# Side-chain replacements in a nanobody directed at a RidA family protein

The target was a RidA family protein from Alphaproteobacteria, possibly one domain of it. The site comprised two helical stretches and their adjoining loops, with a mixture of acidic, basic and nonpolar side chains.

Target sequence: MPPSSRPSSIRRLEPTGRLSQAVVWRGLVRISGQVAGERPPADIEAQTRLVLERLDTRLAEAGTDRLHLLSAEVFLADMADFAAMNRVWEAWIDPQAQPARITVQTPMTRPDWRVAVAAWAVLPER

Starting nanobody (VHH), 125 residues: QVQLVESGGGSVQAGGSLRLSCAASGNISSIRTMGWFRQGPGKEREGVASISLRMDSTYYTDSVKGRFTISQDNAKNTIYLQMNSLKPEDTAMYFCAGSRRFLGRIIKEEFFDYWGRGTQVTVSS

Computed backbone of the complex, before any changes:
């Protein structure tokens, strides 16, 4: 009996019926868009802090951290929030490990979510 | 290498307050998250609170939210746990812990690298 073909292992973290919060494959980590939860604070800086805190949680659960980000996608309900979001982002990001980043304006799936962040990272070597 | 030393434990009546301290020393420049854990009689050790040292952001387990406050004094390399409105179920050995990682809202013991020896808190009814 020949050995069966075995696909590469994909780790799926915190799966739901529609998505995983993170997936890990061959040292690549993809984090689903993080939002400010069911009762988001009204203030954009507070929402951004919470979103980045949740991103840290997902990265750590996957075995990595913000120092290993490759890219981030930032989604704003209103581009007028760009400067306020950036104040929080710049306090959060390591100045020697900034990822690639894009920021776009888009309708959110809930009107009280003002910011969402999705990301790619790599697992640390070792 | 890294040493964490807790102090401030003791006995108190229900409804009372205690403040725990944890002094960090040694090669501590790589520590990014500090936290408090506790282990009650016959129970597994559980996370209580954490603080991200750079952002000064804090996270709490639900059972202590609103009653306990974690804080830091960077000049003294020390974190604190102010425990108010103490209940008999808060009786436990309390441990200070440190992590080299950015943990967000995680306060699970497998993510922490450094541990103190613990300080006992006893809350009598």
């Amino acid at each position: 009996m020949p050995p069966s073909s075995r696909p590469s292992s994909i780790r799926r973290l915190e799966p739901t019926g529609r998505l995983s919060q993170a997936v890990v494959w061959r040292g690549l980590v993809r984090i689903s868009g993080q939002v400010a939860g069911e009762r988001p604070p009204a203030d954009i800086e507070a929402q951004t802090r919470l979103v980045l805190e949740r991103l840290d949680t997902r990265l750590a659960e996957a075995g990595t951290d913000r120092l290993h980000l490759l890219s981030a996608e930032v989604f704003l309900a209103d581009m007028a929030d760009f400067a306020a979001m950036n104040r929080v982002w710049e306090a959060w990001i390591d100045p020697q490990a900034q990822p690639a980043r894009i920021t776009v304006q888009t309708p959110m799936t809930r009107p009280d979510w003002r910011v969402a962040v999705a990301a790619w990272a790599v697992l640390p070597e070792r | 290498q890294v040493q964490l030393v807790e102090s401030g434990g003791g006995s108190v009546q229900a409804g009372g307050s205690l403040r725990l301290s944890c002094a960090a020393s040694g090669n501590i420049s790589s520590i990014r998250t500090m936290g408090w854990f506790r282990q009650g009689p016959g129970k597994e050790r559980e996370g209580v609170a954490s603080i991200s040292l750079r952002m000064d952001s804090t996270y709490y387990t639900d059972s202590v939210k609103g009653r306990f406050t974690i804080s830091q004094d960077n000049a003294k390399n020390t974190i604190y746990l102010q425990m108010n409105s103490l209940k008999p179920e808060d009786t436990a050995m309390y441990f200070c812990a440190g992590s080299r990682r950015f943990l967000g809202r995680i306060i699970k013991e497998e993510f922490f690298d450094y541990w103190g020896r613990g300080t006992q808190v006893t809350v009598s009814s």

All structures and binding effects below came from computation rather than measurement. Each variant was built on, and compared with, the reference, meaning the best design up to that point. Numbering is sequential along each chain rather than by an antibody scheme, and residues belong to the binder unless assigned to the target.

## CDR1, CDR2 and the neighbouring CDR3 positions

The first variant was R32K+R54K. R32 in CDR1 had grazed target L67, while R54 in CDR2 had hydrogen-bonded to the backbone of target A91 and I93, close to the like charge of target R66. Predicted affinity went up, and this variant became the reference. K32 made no steady contact, K54 stayed near target R66 without either hydrogen bond, and F102 lost its packing against target D65. These contacts did not explain the gain.

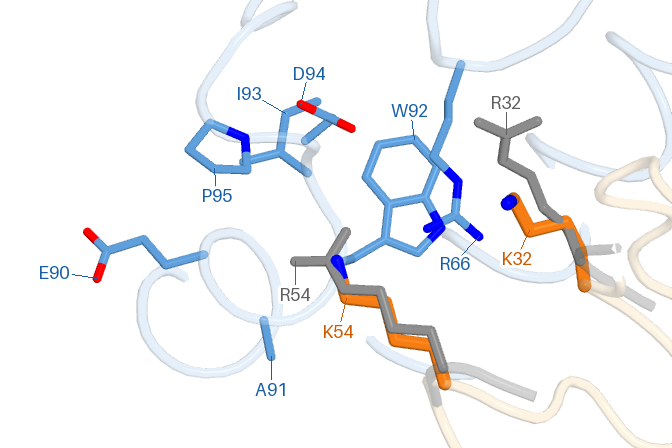
R54K+R32K near target R66, A91 and I93, with old side chains in gray, new ones in orange and target residues in blue. Throughout, dashed lines are the polar contacts of just the one model drawn; the text follows the consensus of the predictions, so the two can differ.

S57P+T58D replaced two CDR2 residues that had lightly touched target E53. With this pair present, the binder's hold was predicted to loosen greatly, and the reference stood. Neither new residue kept steady contact, and the pose shifted. R101 and F102 gained contacts at target T64 and D65, but M55 left target W92 and R105 lost its backbone hydrogen bond to target T57. Proline may have strained CDR2, or aspartate may have suited the acidic surroundings poorly.

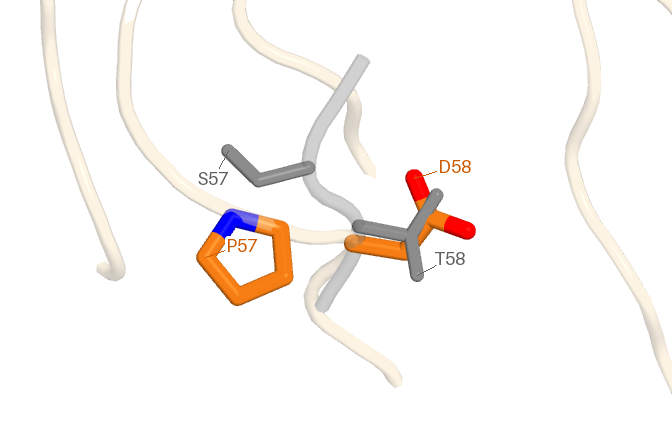
S57P+T58D, with the old binder laid onto the new pose and no target residue close enough to draw.

In S52D+R100S+R105P, neither S52 in CDR2 nor R100 in CDR3 had made steady contact. R105 had packed against and salt-bridged target E53, hydrogen-bonded through its backbone to target T57, and lain near the positive target R54. The replacements likely made a tighter binder, according to the prediction, and were carried forward. D52 formed a salt bridge with target R66, although near the acidic target D56. S100 brushed target D65, and P105 kept only the packing on target E53. Y59 also settled against target E53, R101 and F102 gained contacts with target D65, and I106 left target A60. The new salt bridge plausibly helped, but its effect was not isolated.

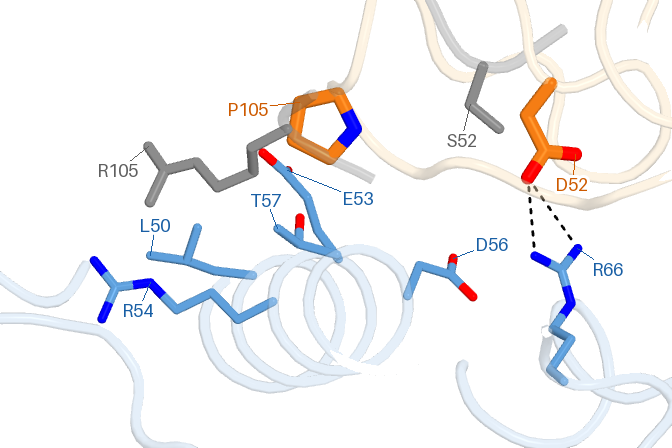
R105P+S52D with target E53, R54, D56, T57 and R66.

## CDR3 along the target helix

In S57T+R101E+F111W, S57 had lacked steady contact, R101 had hydrogen-bonded to the backbone of target A60 and packed on target D65, and F111 had packed on target A60 and E61. This mutant was predicted to bind far less avidly than the reference and was dropped. No reliable pose emerged, so its contacts were unknown. Glutamate at 101 may have been repelled by target D65, though the other replacements could also have contributed.

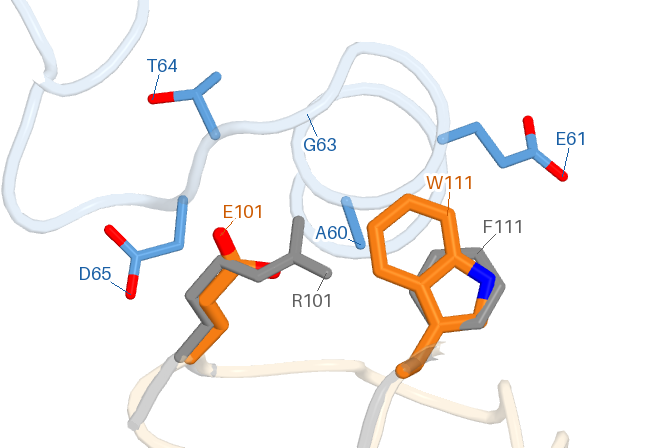
R101E+F111W laid onto the earlier design's pose, with target A60, E61, T64 and D65.

G104S+I106L altered a glycine that had skimmed target E53 and D56 and an isoleucine that had packed on target T57. Under these replacements, computed affinity moved sharply downward, and the variant was set aside. The binder could not be placed with confidence. Glycine permits close approach and unusual backbone angles, so even serine may have been too much here, or leucine may have fitted the helix less well.

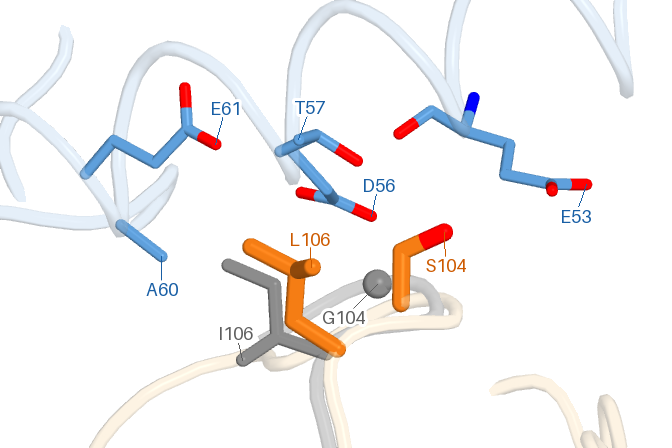
I106L+G104S laid onto the earlier design's pose, with target E53, D56, T57 and A60.

M55Y+I106H exchanged two nonpolar residues, M55 having rested on target A91 and W92, and I106 on target T57. Predicted binding fell steeply, and the reference was retained. Again the pose was uncertain. Rigid, partly polar rings may have been poor substitutes for aliphatic side chains at one or both positions.

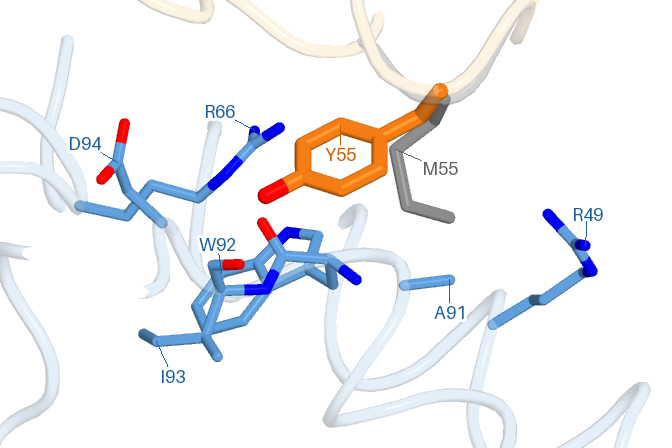
M55Y laid onto the earlier design's pose, with target R66, A91 and W92.

In I28T+P105R, I28 in CDR1 had made no steady contact, and P105 had packed on target E53. Predicted affinity rose, making this the new reference. T28 remained out of contact, while the restored R105 kept the packing and recovered both the salt bridge to target E53 and the backbone hydrogen bond to target T57. K54 gained a hydrogen bond to the backbone of target I93, and I106 regained packing on target A60 as F111 lost it. Arginine supplies a positive charge and a backbone NH, both absent from proline, which probably accounted for the gain, although I28T was not tested separately.

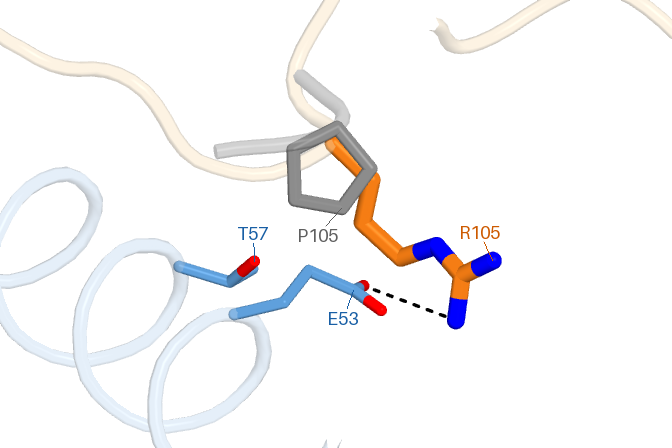
P105R with target E53 and T57.

## Around target D65, R66 and W92

D52S+M55F replaced the aspartate that had paired with target R66 and the methionine that had lain on target A91 and W92. With both changes, the modelled hold loosened markedly, and neither was kept. S52 made no steady contact, and F55 packed on target R66 instead, in a shifted pose. K54 lost its hydrogen bond to target I93, R101 its packing on target D65, and F102 its hydrogen bond to that residue. Losing a charge pair and a nonpolar contact together may have unseated the binder.

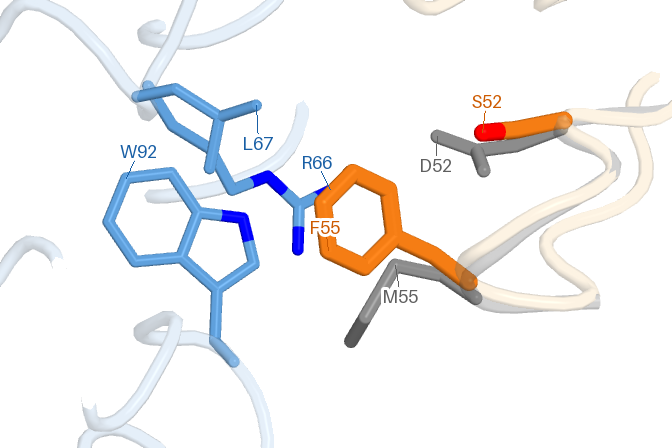
M55F+D52S with target R66, L67 and W92, the old binder laid onto the new pose.

In K54S+L103G, K54 had hydrogen-bonded to the backbone of target I93, and L103 had grazed target D56, T57 and A60. The pair was predicted to make a much looser binder and was discarded. S54 hydrogen-bonded to target R66 instead, and G103 kept the same light contacts. Y59 came away from target E53, and the R101 packing and F102 hydrogen bond at target D65 disappeared. Serine was probably too short to replace lysine, and a second glycine beside G104 may have made CDR3 too flexible.

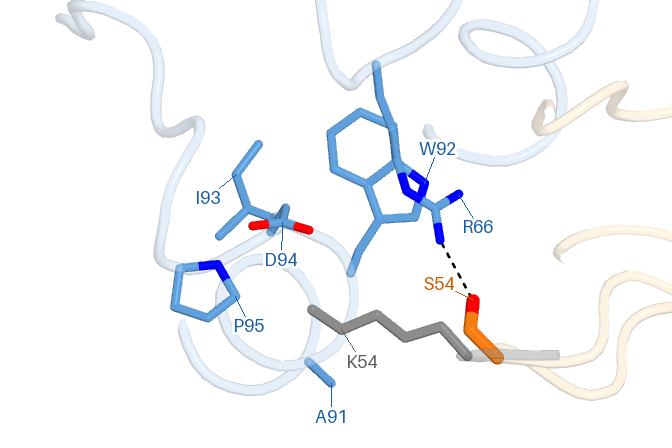
K54S with target R66, A91, W92 and I93.

K54Y+R101Y+F102Y introduced three tyrosines. K54 had bonded to the backbone of target I93, R101 had packed on target D65, and F102 had packed on target D65, R66 and L67 with a backbone hydrogen bond to the first. The mutant was expected to bind far less avidly, leaving the reference unchanged. Y54 packed on target P95, Y101 on target D65, H68 and P124, and Y102 kept the old contacts and added a hydrogen bond to target D94. M55 lost target A91. The added contacts did not explain the decline, which may have reflected the removal of two positive charges facing an acid-rich site.

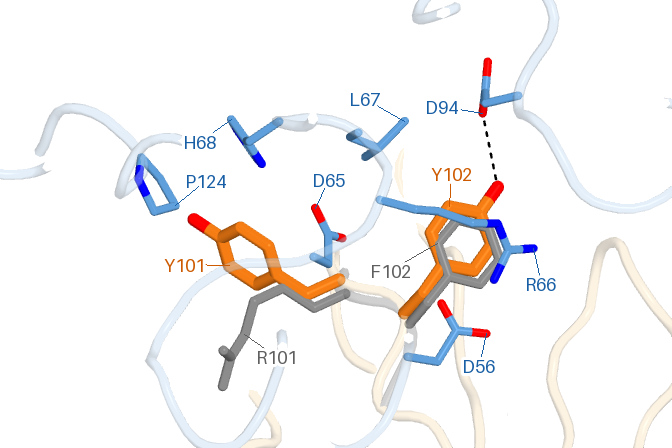
F102Y+R101Y with target D65, R66, L67, H68, D94 and P124.

## Where CDR2 and CDR3 met the target's acidic face

In D52V+G104L, D52 had salt-bridged target R66 beside target D56, and G104 had skimmed target E53, D56 and T57. Predicted affinity moved far downward, and the variant was not retained. No dependable pose was found. Valine could not pair with arginine, and leucine may have crowded the helix.

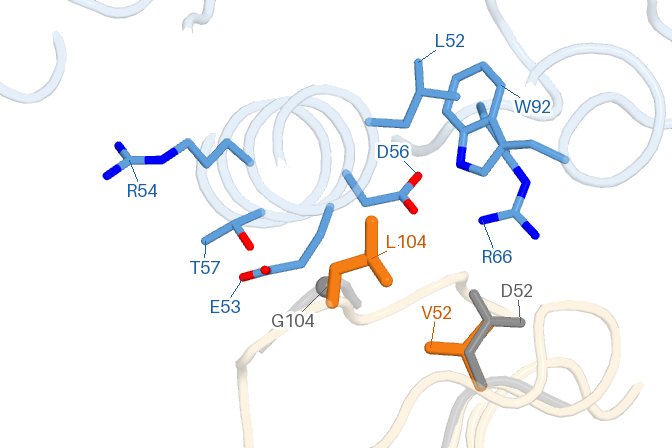
G104L+D52V laid onto the earlier design's pose, with target E53, D56, T57 and R66.

D52F+G104Y put aromatic rings at the same two positions, in place of the partner of target R66 and the glycine lying along the helix. Computed binding dropped severely, and the reference stayed. This variant also lacked a trustworthy pose. Serine, leucine and tyrosine at 104 had all accompanied large predicted losses, suggesting little room there, although each came with another replacement.

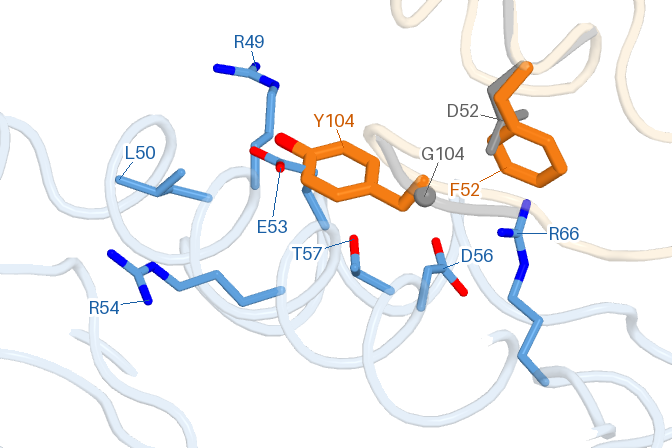
G104Y+D52F laid onto the earlier design's pose, with target E53, D56, T57 and R66.

In R101Q+F111W, R101 had packed on target D65, and F111 had only brushed target A60. Predicted affinity went down substantially, and the pair was dropped. Q101 hydrogen-bonded to the backbone of target T64 instead, and W111 packed on target A60 and E61. Glutamate, tyrosine and glutamine at 101 all removed a positive charge near target D65, a possible common cause, though a cost from tryptophan could not be excluded.

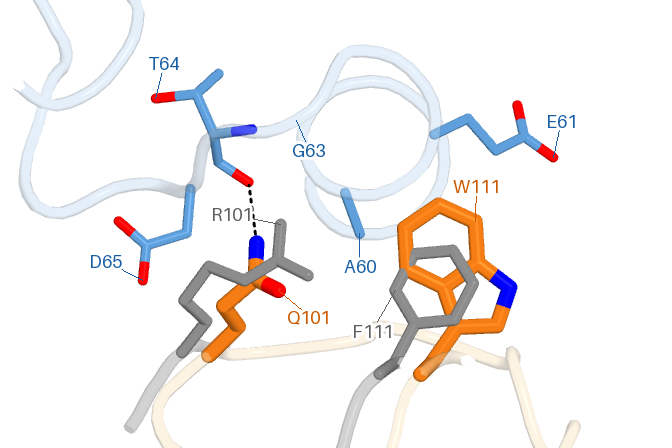
R101Q+F111W with target A60, E61, T64 and D65.

D52S+K54G removed the side chains that had bonded to target R66 and the backbone of target I93, respectively. With these replacements, the hold was predicted to weaken greatly, and the reference was kept. Neither new residue made steady contact, M55 lost target A91, and Y59 lost target E53. CDR2 had apparently given up much of its polar anchoring.

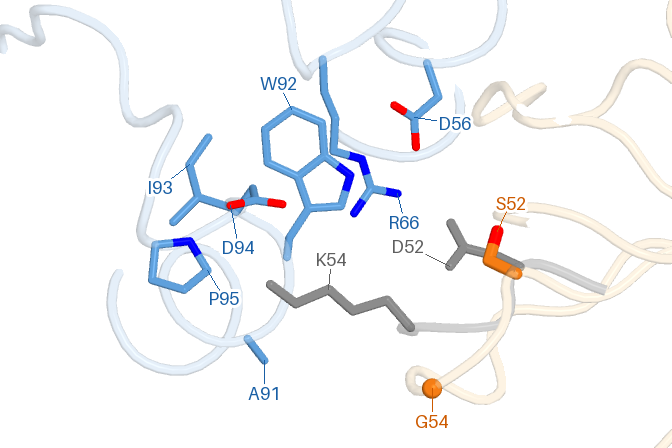
K54G+D52S with target D56, R66 and I93.

In F102G+L103I+F111L, F102 had packed across target D65, R66 and L67 and made a backbone hydrogen bond to the first. L103 had grazed target D56, T57 and A60, and F111 target A60. The result was likely a far looser binder in the prediction and was not carried forward. G102 only brushed target D56, A60 and R66, while I103 matched leucine's contacts. L111 packed on target A60, and K54 gained a hydrogen bond to the backbone of target A91. Loss of the aromatic ring was the most plausible cause, though it was not isolated.

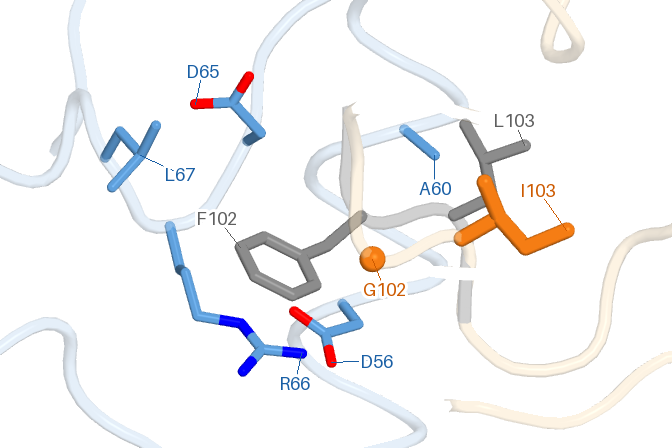
F102G+L103I with target D56, A60, D65, R66 and L67.

## The interface as a whole

The best design was the I28T+P105R variant, which differed from the start by I28T+R32K+S52D+R54K+R100S. It was predicted to bind far better than the starting nanobody, with a confidently modelled interface.

Final sequence: QVQLVESGGGSVQAGGSLRLSCAASGNTSSIKTMGWFRQGPGKEREGVASIDLKMDSTYYTDSVKGRFTISQDNAKNTIYLQMNSLKPEDTAMYFCAGSSRFLGRIIKEEFFDYWGRGTQVTVSS

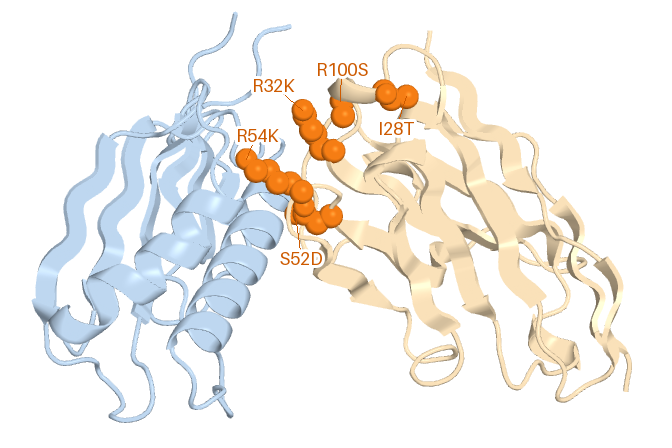
The final complex, with the target in pale blue, the binder in pale orange and side chains differing from the start as orange spheres.

The predictions favored complementary charges: aspartate at 52 for target R66, arginine at 105 for target E53, and arginine at 101 beside target D65. They also favored lysine at 54 reaching the backbone of target I93, and a free backbone NH at 105 near target T57. Packing came from flexible M55 on target A91 and W92, Y59 on target E53, aromatic F102 across target D65 to L67, and aliphatic I106 along target T57, A60 and E61.

The predictions disfavored variants that added a side chain at 104, removed the charge at 52, 54 or 101, put rings at 55 or 106, put glycine at 102 or 103, or paired proline at 57 with aspartate at 58. Extra contacts alone did not ensure better predicted binding. Because every variant combined replacements, each single-position preference remained an inference.